Interviewer: The target is chemotaxis protein CheW from Helicobacter pylori: MSNQLKDLFERQKEASAGSKQEDNEEVLQFIGFIIGDEEYAIPILNILEIVKPIGYTRVPETPNYVLGVFNLRGNVFPLISLRLKFGLKAEKQNKDTRYLVVRHNDQIAGFFIDRLTEAIRIKQTDIDPVPETLSDNNNLTYGIGKQNDRLVTILRVEEILKKDF

The starting design is a 93-residue minibinder: GEYYYVKDSVAAAKYEENGKQYVKIILIDKDDVIVYNIPVDPNVDVEKIREYLQEALNFGIPIDSKEFKEYLLILIIAYGSIKNPEEIEKILQ

The predicted pose of the binder on its target:
Amino acid sequence: MSNQLKDLFERQKEASAGSKQEDNEEVLQFIGFIIGDEEYAIPILNILEIVKPIGYTRVPETPNYVLGVFNLRGNVFPLISLRLKFGLKAEKQNKDTRYLVVRHNDQIAGFFIDRLTEAIRIKQTDIDPVPETLSDNNNLTYGIGKQNDRLVTILRVEEILKKDF
Amino acid sequence: GEYYYVKDSVAAAKYEENGKQYVKIILIDKDDVIVYNIPVDPNVDVEKIREYLQEALNFGIPIDSKEFKEYLLILIIAYGSIKNPEEIEKILQ
């Protein structure tokens, strides 16, 4: 259960409800990306930047999903492998690899992703929240968005940024 | 999924931070991604800006070109800002 994700949805609802469709339909906006064989999405208001890989330095005694730290224009941020966070095997960097630099409140980190897909617009009513029994990867999934014949797993950025180290 | 690829696409949303209004614009081009956070008037027409930017992408105008940046400036002036254009030009640099 994520109060911070609800706050982001409320802000997006204000932006998308600025016209003729305010009666029952709210359109939320995300950036889509691939981890393994599945598509995931993050609300655009969590995204600060999307960059090509930057060299990083391993930090000892951190969880395996923390790849290290990287320097972005003089600021140092942790780099989190979403593959490892989701319990998948590591993957080597390739030409499609990107870092999603994301923020929730005062927390900023880079998410190492396999590749981007596109900007995604999904009606709030087309997002099914994931029951707790299905989301046992430390509660990292908010829900499943449906767009045409496409299913996209919407992530809880604040839960991914939550430290346990 | 069997096959995934990056599609040229535009996302845009209005938000408020510290009492000021902004539009966040994320532009995805085959080789590049650009994120802008542009101060705007509260009555900004975000969807119109997004639609025209998407049309420019569909036409094949590169997001890092002077042409695209000039078009974006025009859209912000027309649909989003009563504010100083010099501030917006600096952001688009």

How does it sit?

Designer: All structures and outcomes here are computed, not measured. Binder K7, S9 and A12 hydrogen-bond with target T117, A119 and Q29, respectively. Binder K24 and I26 cover a hydrophobic patch around target I44, and binder E47 forms a salt bridge with target R121. The best design so far is our reference.

Interviewer: Would passing over I to K at position 74 mean missing a better binder?

Designer: Yes, predicted binding improves, and this becomes the reference. In the second helix, I74 has no stable contact, whereas K74 lies against target M1 and F9. Lysine's long hydrocarbon stem may supply the reach.

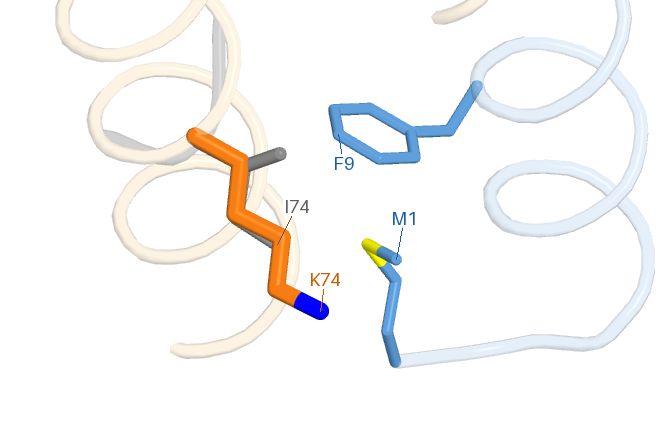
I to K at position 74, with the old side chain gray (overlaid on the new pose), the new one orange, and target M1 and F9 blue. Dashes in these pictures mark polar contacts in a single prediction; the text follows the consensus of the predictions, so the two can differ.

Interviewer: Would Y to E at position 4, A to L at 13 and F to N at 59 disrupt binding?

Designer: No, predicted binding looks undisturbed, and the reference stays. The pose shifts, and L13 reaches beyond target I44 to Q12, A15, S16 and L45. Positions 4 and 59 release target R115 and L8, so gains and losses may cancel.

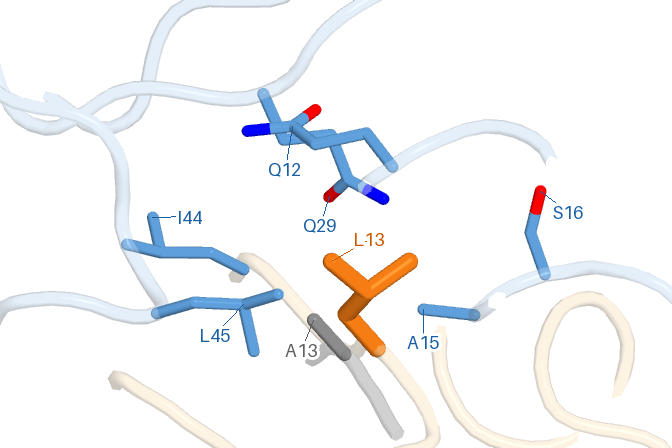
A to L at position 13, with target Q12, I44 and L45.

Interviewer: With I to P at position 61, Y to F at 71 and Y to L at 79, is binding tighter or looser?

Designer: Neither, in the prediction, so none is kept. The binder shifts and all three positions lose touch with the target's N-terminal region, including Y79's hydrogen bond to target Q12. New contacts from binder A13 and K14 may compensate.

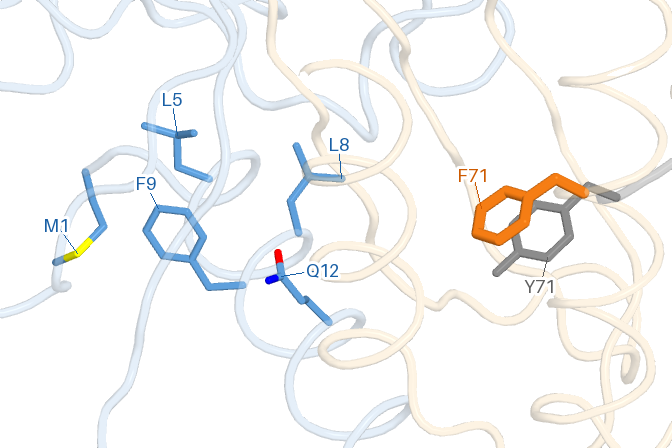
Y to F at position 71, with target L5, L8 and F9.

Interviewer: After E to Y at position 2, A to Y at 13 and K to W at 24, how well does it bind?

Designer: Far less well, by prediction, so these are discarded. No reliable pose emerges. In the reference, binder A13 and K24 both touch target I44, so two large rings might crowd that patch, but no single edit can be blamed.

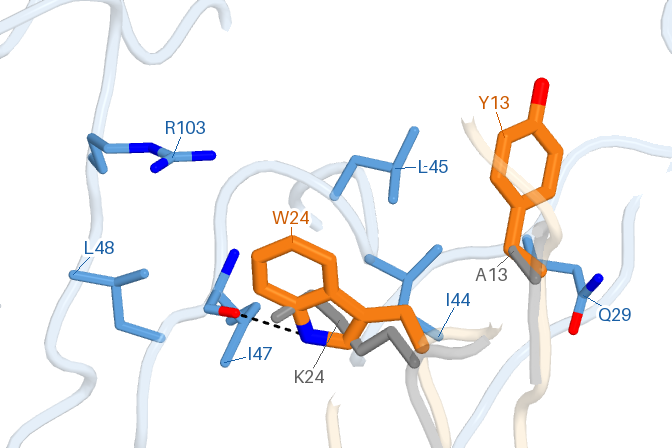
K to W at position 24 and A to Y at 13, with target I44, L45 and I47.

Interviewer: Does K to L at position 48 strengthen the hold?

Designer: No, modelled binding stays roughly level, and the reference stands. This first-helix position goes from no lasting contact to touching target S16, while binder E55 loses its salt bridge to target R11.

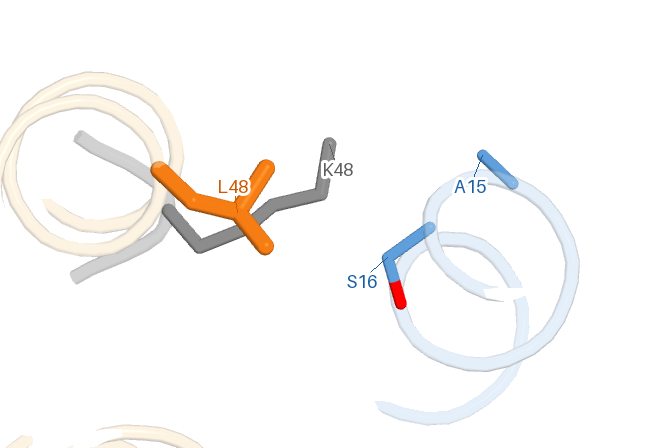
K to L at position 48, with target A15 and S16.

Interviewer: Would skipping E to I at position 55 cost us a better binder?

Designer: No, it is predicted to bind about the same, so E55 stays. Isoleucine keeps the packing against target L8 but cannot pair with target R11, suggesting that salt bridge is dispensable.

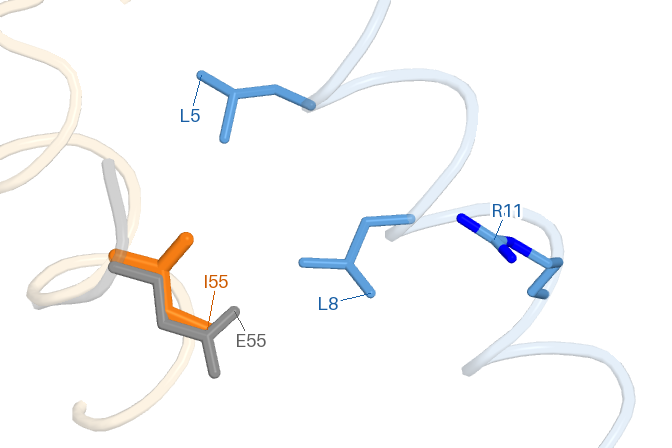
E to I at position 55, with target L8 and R11.

Interviewer: Would K to I at position 48 disrupt binding?

Designer: Yes, predicted binding weakens, so K48 stays. Neither residue holds the target steadily, but the pose shifts and binder Y52 and E55 lose packing. Branching near the backbone may make isoleucine less suited to this helix than leucine.

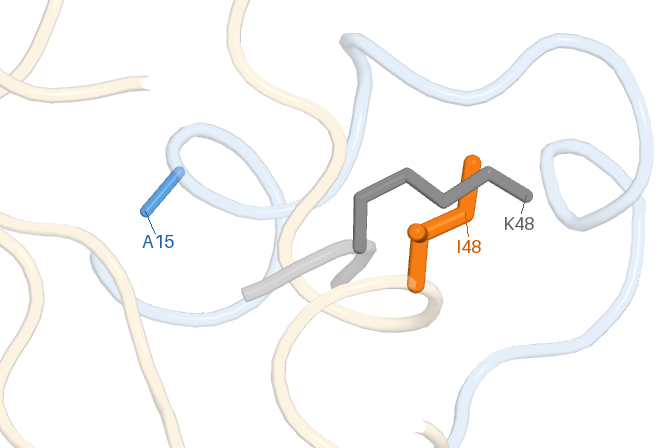
K to I at position 48, with target A15.

Interviewer: Do A to Q at position 11, D to W at 31 and Y to M at 71 tighten or loosen binding?

Designer: They loosen it greatly in the prediction, and are dropped. Q11 trades target I44 for hydrogen bonds to the backbone of target F30 and I120, while W31 and M71 find no steady partner. Binder K7 and S9 lose their hydrogen bonds in the shifted pose, though the trial cannot separate the causes.

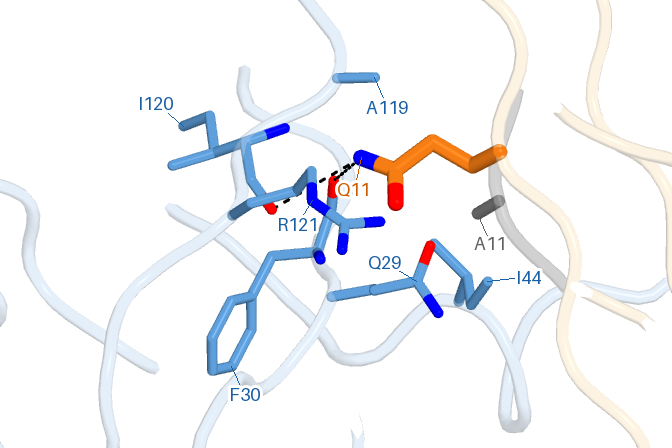
A to Q at position 11, with target F30, I44 and I120.

Interviewer: How does it fare after Y to D at position 4, A to S at 13 and I to L at 28?

Designer: Slightly better, as computed, and all three enter the reference. D4 largely releases target R115, S13 still touches target I44, and L28, on the second strand, swaps target I31 for L116 while keeping E118. No edit can take the credit alone.

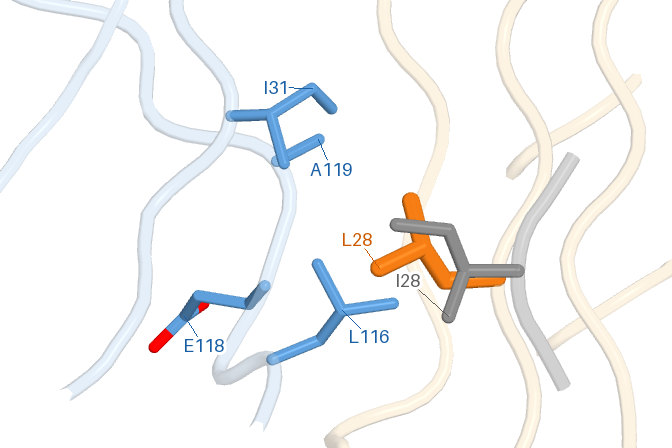
I to L at position 28, with target I31, L116 and E118.

Interviewer: Does K to Y at position 74 strengthen binding?

Designer: No, predicted binding holds level, so K74 remains. The ring rests on target M1 and F9, much as lysine can. Both may offer reach that isoleucine lacks, so charge seems unnecessary.

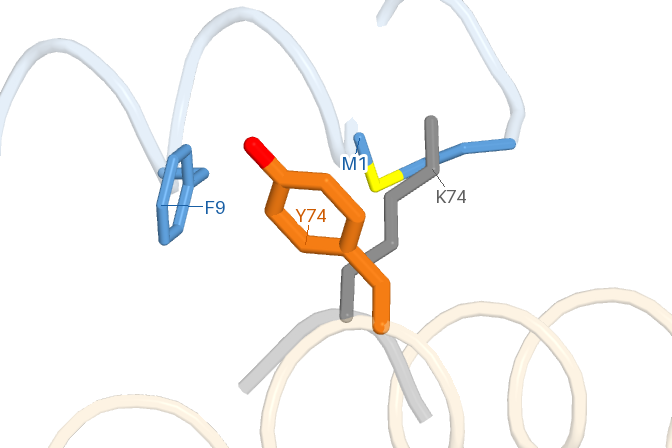
K to Y at position 74, with target M1 and F9.

Interviewer: If I drop K to Y at position 7, do I miss a better binder?

Designer: No, drop it; predicted binding declines. Tyrosine only grazes target E118 and loses the backbone hydrogen bond to target T117, while binder S9 releases target A119. Lysine beside that glutamate may help keep this loop aligned.

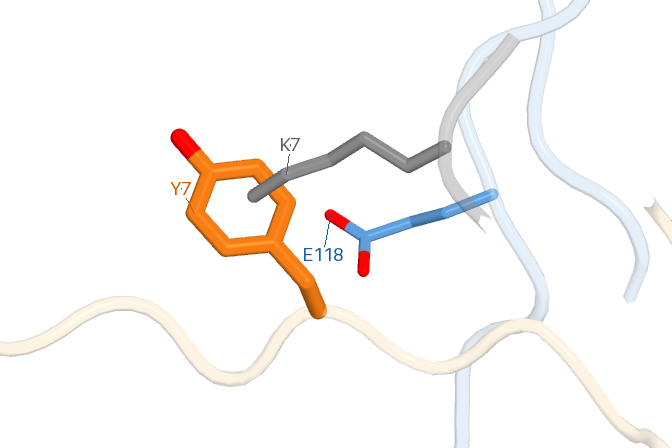
K to Y at position 7, with the old binder overlaid on the new pose near target E118.

Interviewer: Would Y to L at position 52 disrupt binding?

Designer: No, modelled binding is undisturbed, and the reference stays. Both residues lean on target Q12 from the first helix, so the ring appears optional.

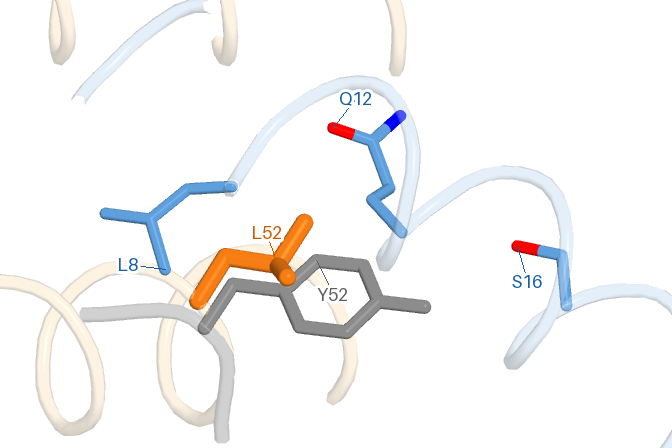
Y to L at position 52, with target L8, Q12 and S16.

Interviewer: Is binding tighter or looser with Y to F at position 79?

Designer: Tighter, by prediction, making this the reference. Removing the hydroxyl costs a hydrogen bond to target S16, but the ring now lies against both target K13 and S16. Binder E55 and Y71 regain target L8, suggesting the helices settle together better.

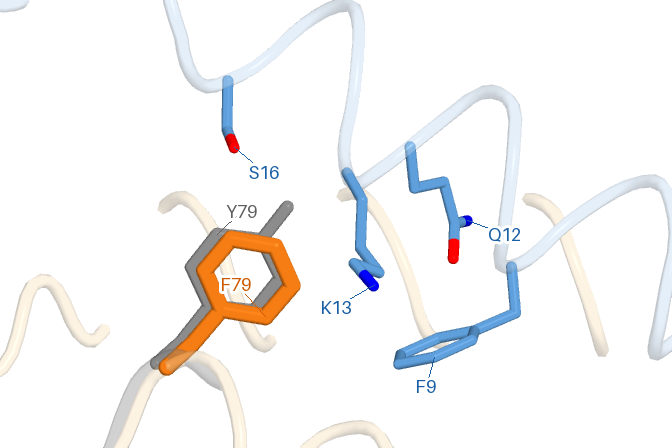
Y to F at position 79, with target K13 and S16.

Interviewer: After F to T at position 59, how well does it bind?

Designer: About as well, as modelled, so F59 stays. The smaller threonine keeps target Q4 but loses L5 and L8. A new salt bridge between binder D4 and target R115 may offset that.

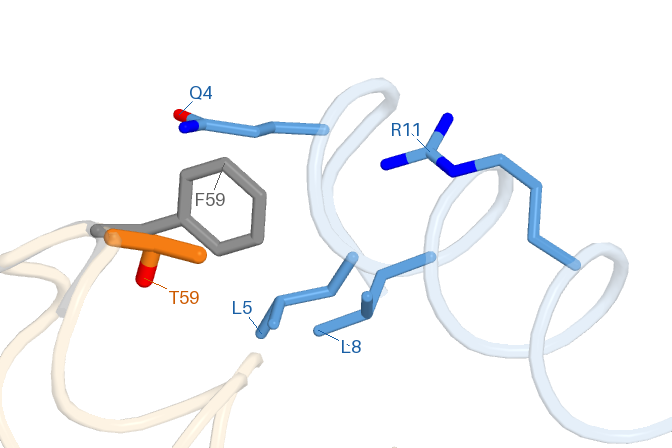
F to T at position 59, with target Q4, L5 and L8.

Interviewer: Does Y to G at position 52 strengthen the hold?

Designer: No, predicted binding barely moves, and Y52 stays. Glycine gives up the hydrogen bonds and most packing with target Q12, so these apparently add little or are replaceable.

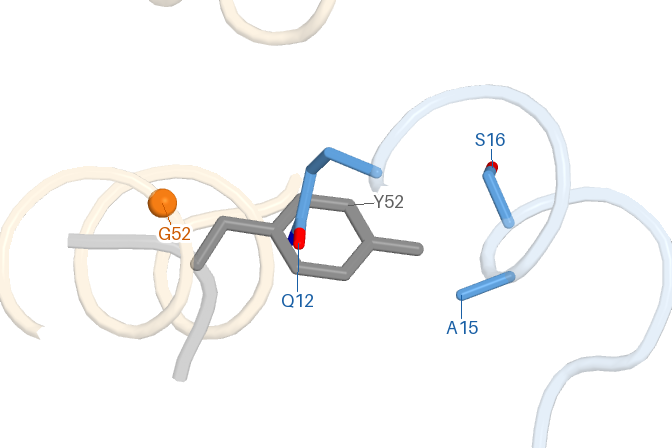
Y to G at position 52, with target Q12, A15 and S16.

Interviewer: Would omitting the trial with N to D at position 37, Y to G at 52 and A to G at 56 forfeit a better binder?

Designer: No, expected binding is similar, and none is kept. Position 37 has no steady contact either way, and the glycines only brush target Q12 and L8. Glycine usually destabilizes helices, yet no penalty shows here.

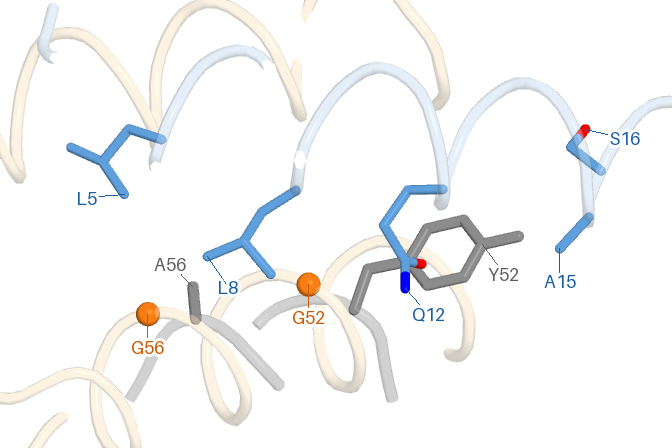
Y to G at position 52 and A to G at 56, with target L8 and Q12.

Interviewer: Would F to L at position 59 disrupt binding?

Designer: No, computed binding looks unchanged, and the reference stands. Leucine keeps target Q4 and L8 and loses L5, again suggesting a tolerant position.

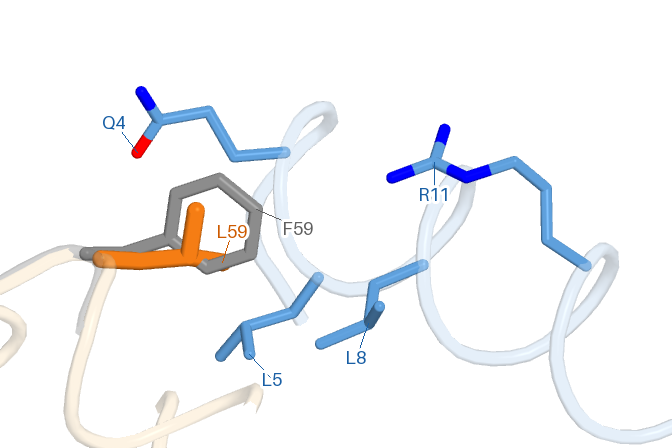
F to L at position 59, with target Q4, L5 and L8.

Interviewer: Does R to K at position 50 make binding tighter or looser?

Designer: Neither, as predicted, so R50 stays. Lysine gains a hydrogen bond to target Q29 as binder A12 loses its own, and it still puts a positive charge beside target R121.

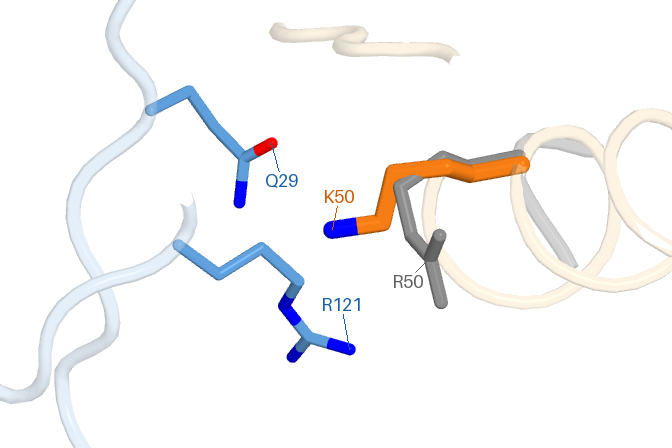
R to K at position 50, with target Q29 and R121.

Interviewer: How well does it bind after Y to M at position 71 alone?

Designer: Less well, by prediction, so Y71 stays. Tyrosine spans target M1, L5, L8 and F9 and hydrogen-bonds to target Q12; methionine holds none of them, and the pose shifts. A ring may matter, though the tolerated variant containing F71 also loses its contacts, so contacts explain this only partly.

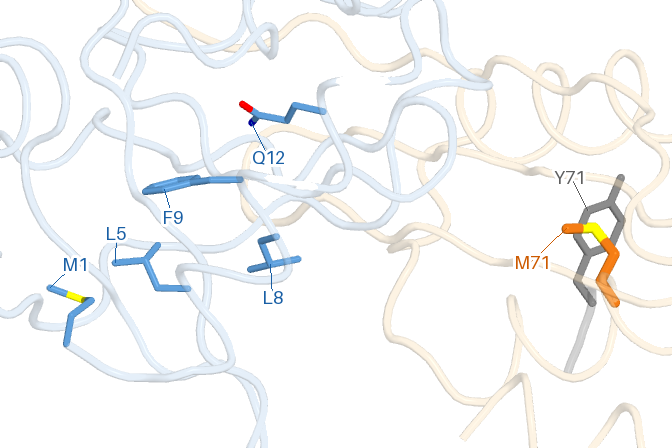
Y to M at position 71, with target L5, L8, F9 and Q12.

Interviewer: Which design is best overall?

Designer: The one combining Y to D at position 4, A to S at 13, I to L at 28, I to K at 74 and Y to F at 79. It is predicted to bind far better than the start, with a confidently modelled interface: GEYDYVKDSVAASKYEENGKQYVKIILLDKDDVIVYNIPVDPNVDVEKIREYLQEALNFGIPIDSKEFKEYLLKLIIAFGSIKNPEEIEKILQ

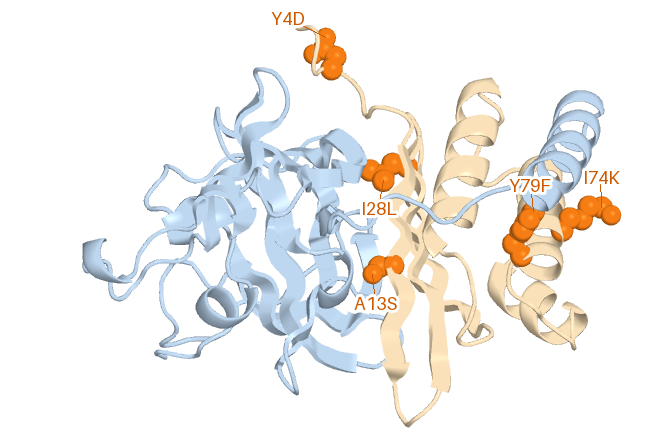
The final complex, with the target pale blue, the binder pale orange and the changed side chains as orange spheres.

Interviewer: What does this target want from a binder?

Designer: The predictions favor covering two surfaces. Against the target's N-terminal helix, they favor tyrosine at binder position 71, a far-reaching side chain such as lysine or tyrosine at 74, and phenylalanine at 79. Along the target's strands, they favor binder K7 and S9 hydrogen-bonded to the backbone, an aliphatic residue at 28, and K24 and I26 over the patch around target I44.

Binder positions 52, 55 and 59 tolerate change, and 13 accepts alanine, serine or leucine in the combinations tried. The predictions argue against tyrosine at 7, isoleucine at 48 and methionine at 71. They also suggest caution with added bulk at 11, or large rings at 13 and 24, though that evidence comes only from combined edits.